# A nanobody against a bacterial HNH domain-containing protein

The nanobody covered a surface of this bacterial HNH domain-containing protein made mostly of loops: a stretch rich in proline and leucine, an aspartate, an isoleucine flanked by arginines, and the basic C-terminal tail.

Target sequence: MTTGSENDTDPSGPTCGPELPALLPDQCQLCRRITRKGTTRHHLIPRRCHRNKWFKKRFTREQMQQTIPLCRDCHSAIHRFVPSEKELGRNYGTVQALLSHDRIRDFVAWVRHRR

Starting nanobody: EVQVVESGGGLVQPGGSLRLSCAASGFTSSYRDILMAWYRQAPGNQHERVAIIYDDGSIYYPDSVKGRFTISRDNAKNTGYLQMNSLKSEDTAVYYCARQSLLPGEPGPVTYWGQGTQVTVSS

Predicted starting complex, target first:
């Protein structure tokens, strides 16, 4: 079980050669589109959860500050399908967990053809 | 396999111009190319998008390059371009061309980019 590298562990340092990040900075991490309006940052553990004892016991401050870029459609959709921020943080705190949600997965598949 | 290759970079004085090229090969009829975008990265910085053109011809630039940079493409040659005029020292970066295509069966668009081309604006 090793999982450490899927977090963006590379600070913005000098880049030599052909290495690009796995995701362009304005690319949605769920639907993978590059949209006209770009992305907004989604806290994998929503900010409302950061003072909650359950989350503080399980995550460092650095882990709770992690964000992913989402297009406006996907960002709105995850909050619409999982309106409880505690549930979002507890059960859907990774990209893989978000995509395991049936309604989010289906929305992402549908939205990939939009701008 | 799809390959994207950037070229046309170099050393230029402030106020000068360069034209970057973005050649793509290996597309099959199952690929539907939907956009081309230029990004740049200077040492110590995040990648910044500096131009994008969609398949419907829509074009967008950030304010930092608007009026100085022009994106275009030649579909017959599978090649895109970035014309950069009035270059400034802050334009120094490695420039990358990204393209997105739709493929059947993929959960979202597939992105291709090349190895980049260095642009250096220096007196």
């Amino acid at each position: 079980m090793t999982t450490g590298s899927e977090n963006d562990t590379d600070p913005s340092g000098p880049t030599c050669g052909p290495e690009l990040p796995a995701l362009l900075p304005d690319q949605c991490q769920l639907c993978r589109r590059i949209t006209r309006k770009g992305t907004t940052r989604h806290h994998l553990i929503p900010r409302r959860c950061h003072r909650n004892k359950w989350f503080k016991k399980r995550f460092t401050r650095e882990q709770m500050q992690q964000t992913i870029p989402l297009c406006r459609d996907c960002h709105s959709a995850i909050h619409r399908f999982v309106p409880s921020e505690k549930e979002l943080g507890r059960n859907y705190g990774t990209v893989q967990a978000l995509l395991s949600h049936d309604r989010i997965r289906d929305f992402v598949a549908w939205v990939r053809h939009r701008r | 396999e799809v390959q994207v290759v950037e070229s046309g970079g170099g050393l230029v004085q402030p106020g000068g111009s360069l034209r970057l090229s973005c050649a793509a090969s290996g597309f099959t009829s199952s690929y539907r190319d939907i956009l081309m975008a230029w990004y740049r990265q200077a040492p110590g910085n995040q990648h910044e998008r500096v131009a994008i053109i969609y398949d419907d011809g829509s074009i967008y630039y950030p304010d930092s390059v608007k009026g100085r940079f022009t994106i275009s493409r030649d579909n017959a040659k599978n090649t895109g371009y970035l014309q950069m005029n009035s270059l400034k020292s802050e334009d120094t970066a490695v420039y990358y061309c990204a393209r997105q295509s739709l493929l059947p069966g993929e959960p979202g668009p597939v992105t291709y980019w090349g190895q980049g081309t260095q642009v250096t604006v220096s007196s």

All structures and binding effects here were computed rather than measured, so they may be mistaken. Numbering runs sequentially along each chain, without an antibody scheme. Each design was compared with the parent sequence, meaning the best one up to that point.

## CDR1 and CDR2 at the arginine-rich loop

Calculations indicated that L35F disfavored complex formation. In CDR1, the binder's L35 had rested against target I34. Phenylalanine gave no reliable pose, so crowding by the larger ring was only a possible explanation. Leucine stayed.

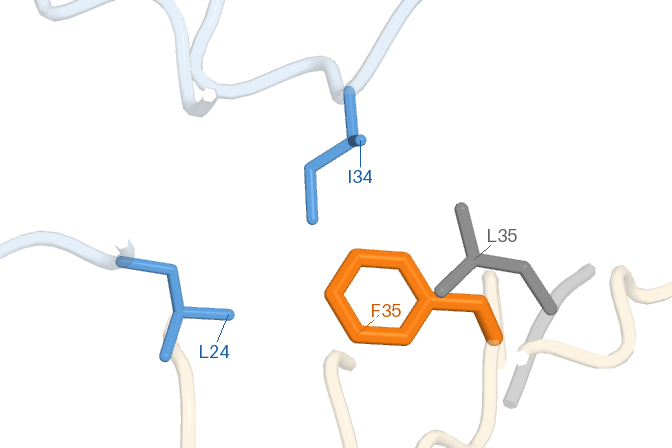
L35F near target L24 and I34, with the old side chain in gray, the new one in orange and target residues in blue. Throughout, dashed lines are the polar contacts of just the one model drawn; the text counts only contacts that most of the models share.

With I34R and I59T, the design was predicted to far outperform the parent sequence. The binder's I34, in CDR1, had made no stable contact. Arginine lay along target R33, despite their shared charge, and hydrogen-bonded to the backbones of target I34 and R114. The pose shifted, and framework R49 gained hydrogen bonds to the backbones of target T35 and R36. CDR2 position 59 had no steady partner before or after, suggesting that arginine's reach mattered more, though this pair could not establish it. Both changes were kept.

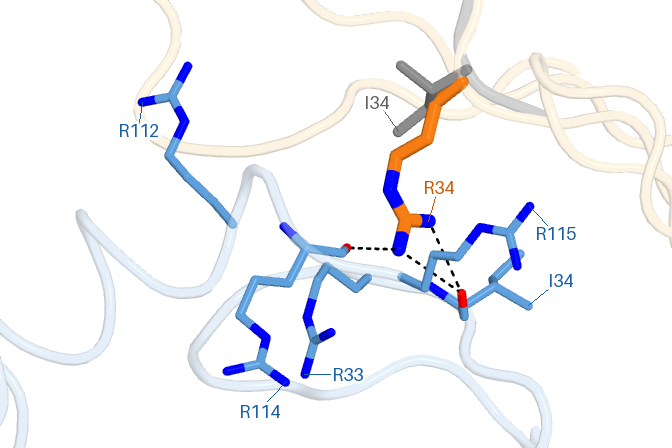
I34R among target R33, I34, R114 and R115, with the old binder laid onto the new pose.

Y54F came out as likely tighter than the parent sequence in the model. This CDR2 tyrosine had touched target R115 and hydrogen-bonded to the backbone of target R36. Phenylalanine gave up that bond but packed against target T35, R36 and R115. Covering the carbon-rich parts of those residues was apparently worth more than the hydroxyl, and F54 was carried forward.

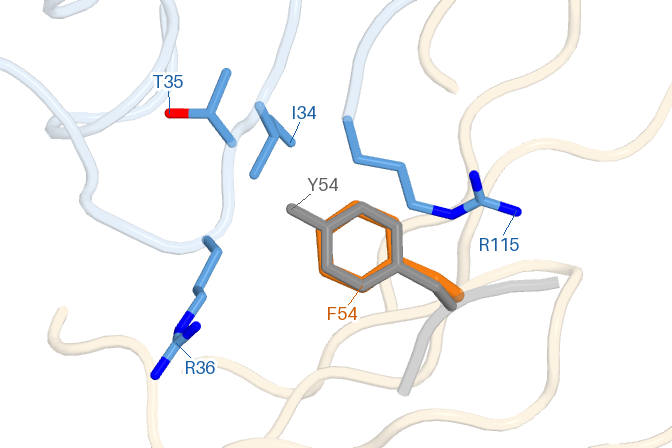
Y54F beside target T35, R36 and R115.

R32L with F54E was calculated to disfavor binding. In CDR1, the binder's R32 had only grazed target H113, and leucine found no lasting partner. Glutamate at 54 lost the ring's packing and merely brushed target R36, while binder R34 and T111 each lost a hydrogen bond. An acid beside arginines thus did not guarantee a salt bridge. Neither change was kept.

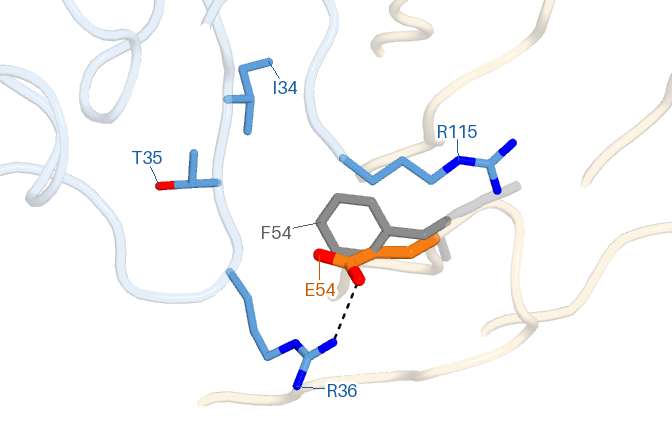
F54E beside target T35, R36 and R115.

## CDR3 and the patch around the target's tail

Given E106Y and Y112T, the parent sequence was expected to remain by far the better binder. Neither CDR3 residue had held a steady target contact, and the variant could not be placed reliably, so the contacts did not explain the loss. Both changes were dropped.

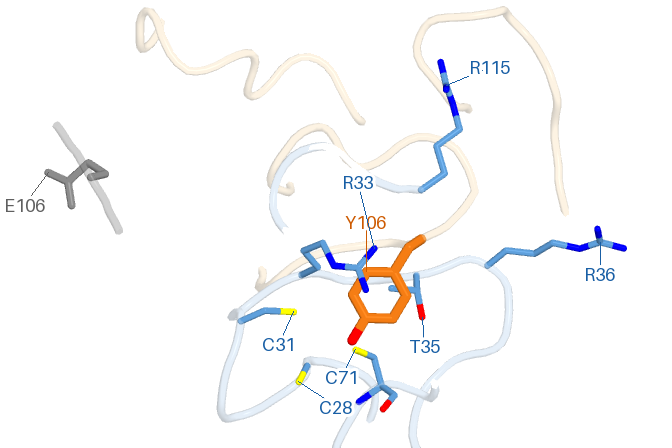
E106Y laid onto the earlier design's pose, with target C31, R33, T35, R36 and R115.

The pair R34L and F54K was modelled as much looser than the parent sequence. Leucine at binder position 34 could not make arginine's side-chain hydrogen bonds and lost its hold on the target. Lysine at 54 kept only target R36 as a partner and brought positive charge to an already basic patch. The pose also moved. Either change could have been responsible, and both were discarded.

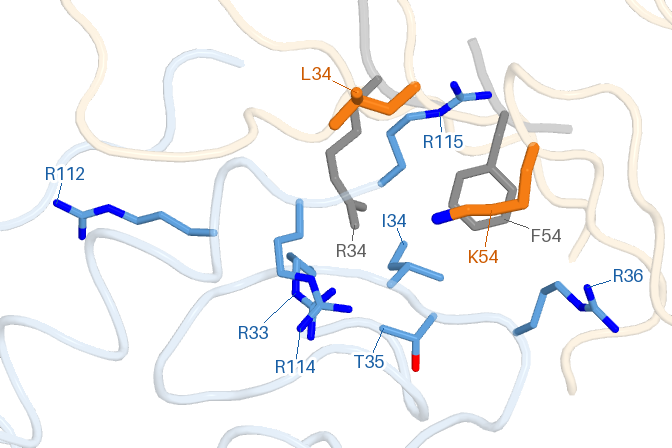
F54K and R34L with target R33, I34, R36, R114 and R115.

Calculations suggested that T111Y with Y112N worked against complex formation. In CDR3, T111 had hydrogen-bonded to target Q27. Tyrosine instead lay against target L24, Q27 and I34 and bonded to the backbone of that isoleucine, while binder position 112 still had no steady partner. However, the pose shifted, and binder R34 lost its contacts with target R33 and I34. The new contacts may have displaced more useful ones, and the pair was set aside.

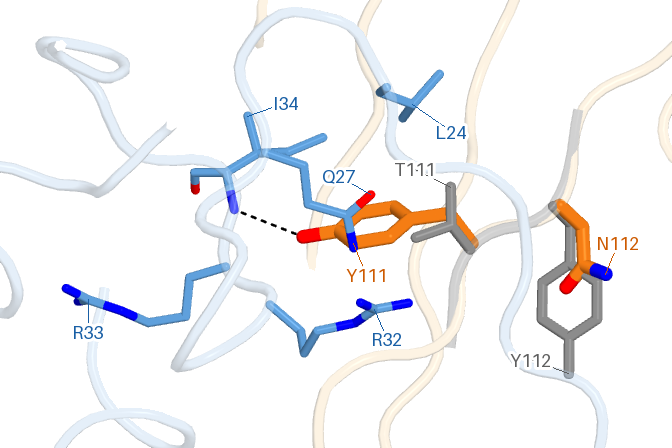
T111Y and Y112N near target L24, Q27 and I34, with the old binder laid onto the new pose.

With F54M and P107Q, the design was predicted to roughly match the parent sequence. In a shifted pose, methionine still covered target R36 and R115, though no longer T35, and binder I52 came against target R36. A flexible hydrophobic side chain seemed able to stand in for the ring. Glutamine at CDR3 position 107 only skimmed the target, as proline had. The parent sequence was retained.

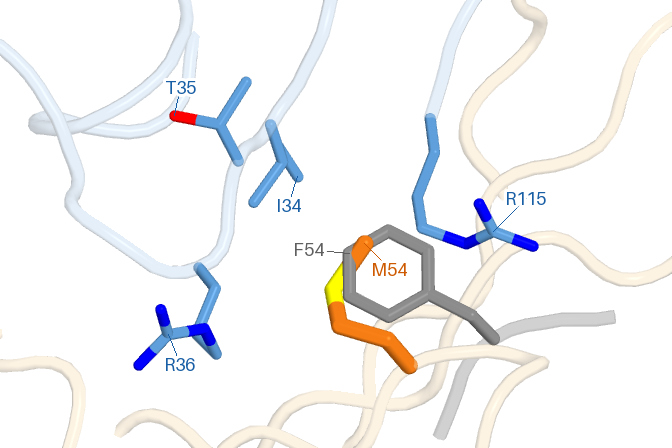
F54M beside target T35, R36 and R115.

L102Y with V110F was computed as likely tighter than the parent sequence. In CDR3, L102 had hardly reached target R112 and H113, whereas tyrosine lay against both and hydrogen-bonded to the R112 backbone. Binder V110 had lacked a stable contact, and phenylalanine reached target G13 and P14. Glycine and proline offer good surfaces for an aromatic ring, so both changes plausibly helped, though their shares were not separated. Both were carried forward.

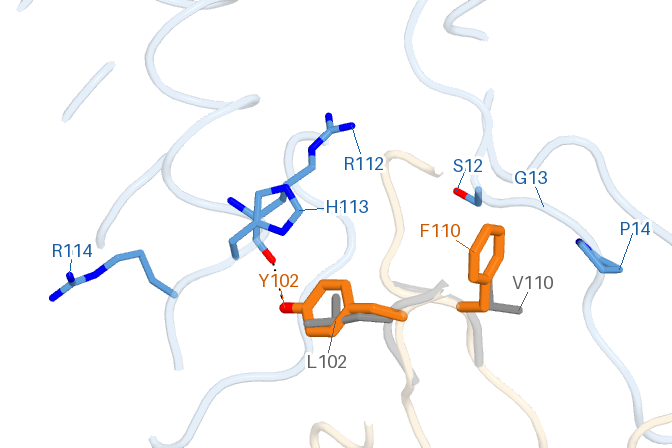
L102Y and V110F with target G13, P14, R112 and H113, the old binder laid onto the new pose.

## Backbone hydrogen bonds at the center

According to the calculations, Q100W with F110T strongly disfavored complex formation. The binder's Q100, in CDR3, had hydrogen-bonded to the backbones of target R32 and I34 while nestling against R33 and I34. No trustworthy pose emerged for the variant. Tryptophan may have been too bulky, and threonine removed the ring that had covered target G13 and P14. Neither was adopted.

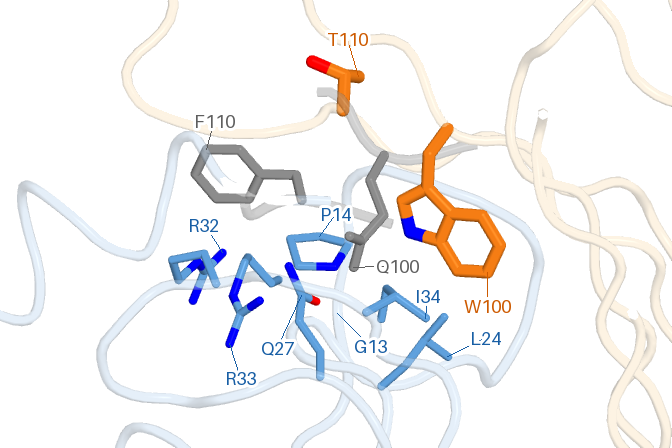
Q100W and F110T with target G13, P14, R32, R33 and I34.

Against the reversion R34I, the parent sequence was expected to be the better binder. Isoleucine made no stable contact, giving up arginine's packing against target R33 and R115 and its bonds to the backbones of target I34 and R114. This single change isolated the value of binder R34, whose contacts apparently outweighed any charge repulsion. Arginine stayed.

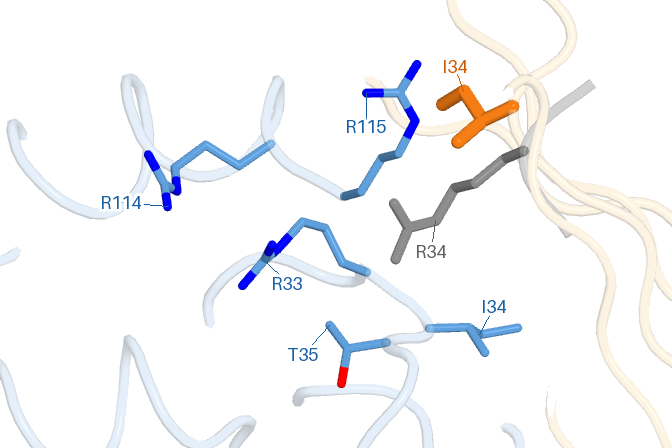
R34I among target R33, I34, R114 and R115.

Q100Y with T111S was modelled as much looser than the parent sequence. Tyrosine bonded to the backbones of target R32 and R33, but no longer I34, and serine traded the bond to target Q27 for contact with L24. The pose moved, and binder R34 let go of target R33 and I34. As in the T111Y design, a large ring near this loop may have disturbed the existing network. Both changes were dropped.

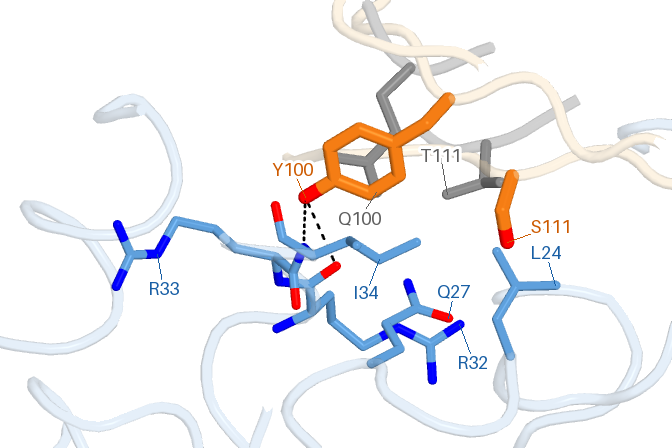
Q100Y and T111S near target L24, Q27, R32, R33 and I34.

R34Q with Y60W was calculated to hinder binding greatly. Glutamine, shorter than arginine, still touched target R115 but made neither backbone bond. In CDR2, tryptophan rested on target R36 as tyrosine had, and binder S58 and T59 gained hydrogen bonds to that arginine. Losing binder R34 probably contributed, given the reversion, but tryptophan may have carried its own cost. Neither change was kept.

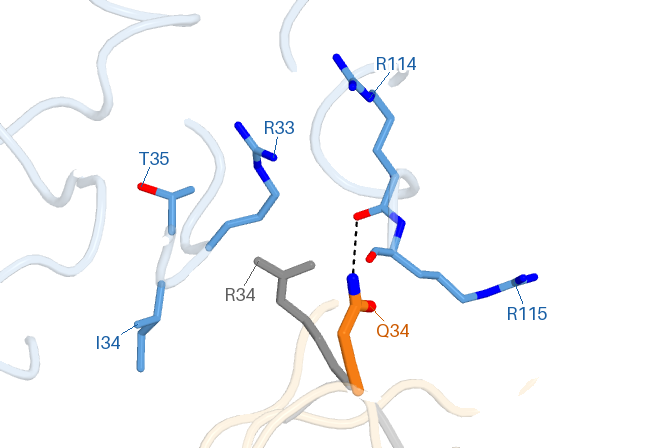
R34Q among target R33, I34, R114 and R115.

## CDR3 and CDR2 along the arginine-rich loop

With G108I, the design was expected to bind about as well as the parent sequence. This CDR3 glycine had lightly touched target C31 and R112. Isoleucine settled against target C31 and R32, and binder E106 and P107 gained contacts nearby. Meanwhile binder R34 lost target R115, F54 lost target T35, and Y102 lost its bond to target R112. Gains and losses seemed to cancel, and glycine stayed.

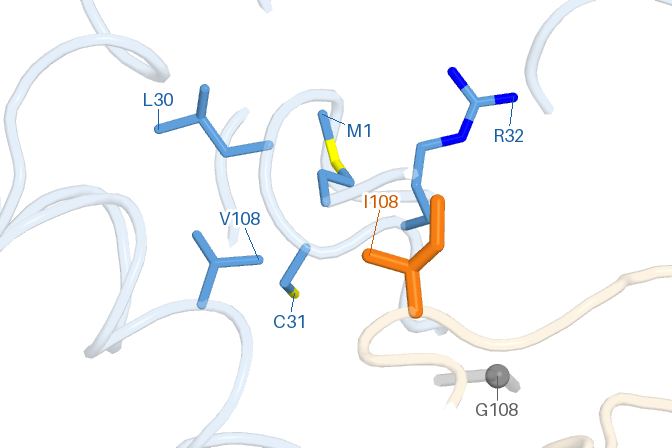
G108I near target L30, C31 and R32.

Q100N was predicted to be far looser than the parent sequence. Asparagine kept the hydrogen bonds to the backbones of target R32 and I34, but packing against target R33 disappeared and the pose shifted. With one methylene fewer, the amide perhaps reached its partners only by drawing the binder into a poorer position. Glutamine was retained.

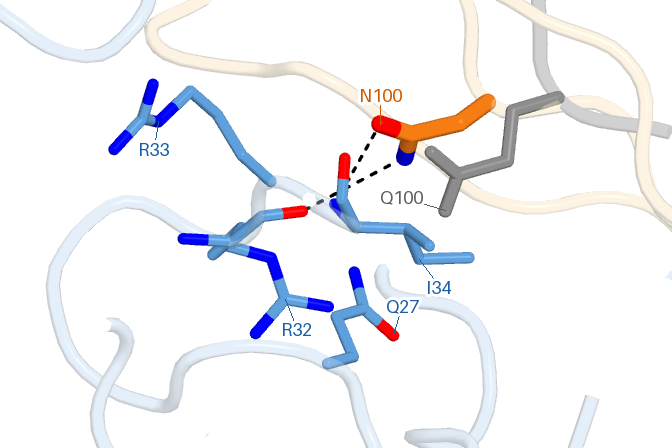
Q100N beside target Q27, R32, R33 and I34.

Calculations indicated that F54S with G108I strongly disfavored complex formation. Isoleucine again met target C31 and R32, but serine held none of the ring's contacts. Binder R34 moved a backbone bond from target R114 to R115, and binder Y102 lost target H113. Because G108I alone had been about neutral, the small polar residue at 54 was the likely cause. Both changes were discarded.

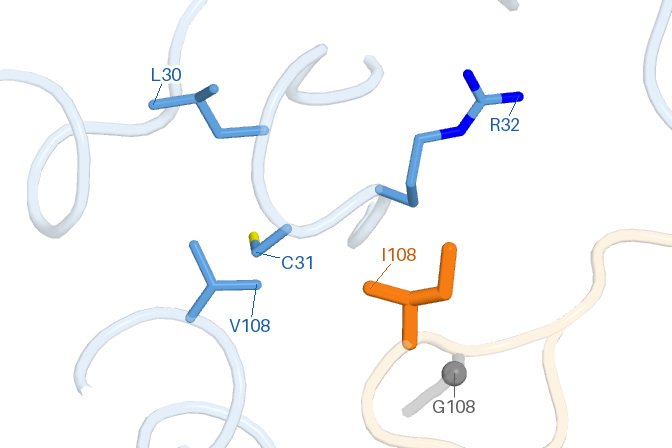
G108I near target L30, C31 and R32, with the old binder laid onto the new pose.

## The whole interface

The best design carried I34R, Y54F, I59T, L102Y and V110F, and was predicted to bind far better than the starting nanobody.

Its sequence: EVQVVESGGGLVQPGGSLRLSCAASGFTSSYRDRLMAWYRQAPGNQHERVAIIFDDGSTYYPDSVKGRFTISRDNAKNTGYLQMNSLKSEDTAVYYCARQSYLPGEPGPFTYWGQGTQVTVSS

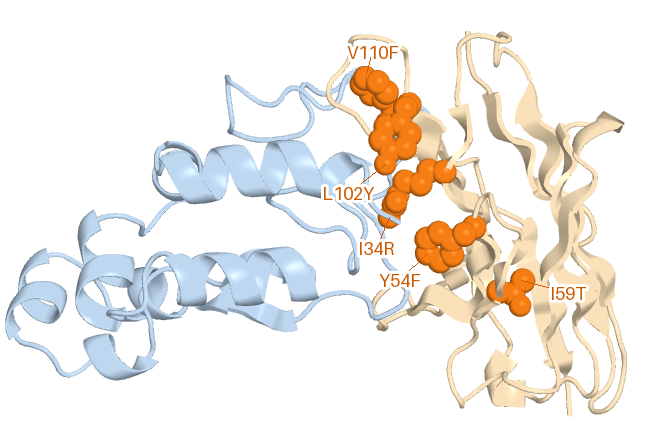
The final complex, with the target in pale blue, the binder in pale orange and side chains that differ from the start as orange spheres.

The predictions favored long polar side chains that reached the target's exposed backbone: arginine at binder position 34, linking the central loop to the tail, and glutamine at 100. At 54 they favored a sizeable hydrophobic residue, phenylalanine or possibly methionine, against the target's arginines. The aromatic pair Y102 and F110 extended the binder's footprint, while its L35 supported target I34.

Around these, the best design kept modelled contacts whose binder residues were never varied. D55 and D56 formed salt bridges with target R115, framework Y39 and R49 held target D26, and H47, Y96 and W113 gathered around target L20.

The predictions went against a ring at 35, a shorter amide at 100 and replacing R34. They also disfavored designs with charged or small polar residues at 54, or large rings at 100 or 111, although those changes came in pairs. On this basic surface, they favored side-chain reach and preserved backbone bonds over simple charge matching or added bulk.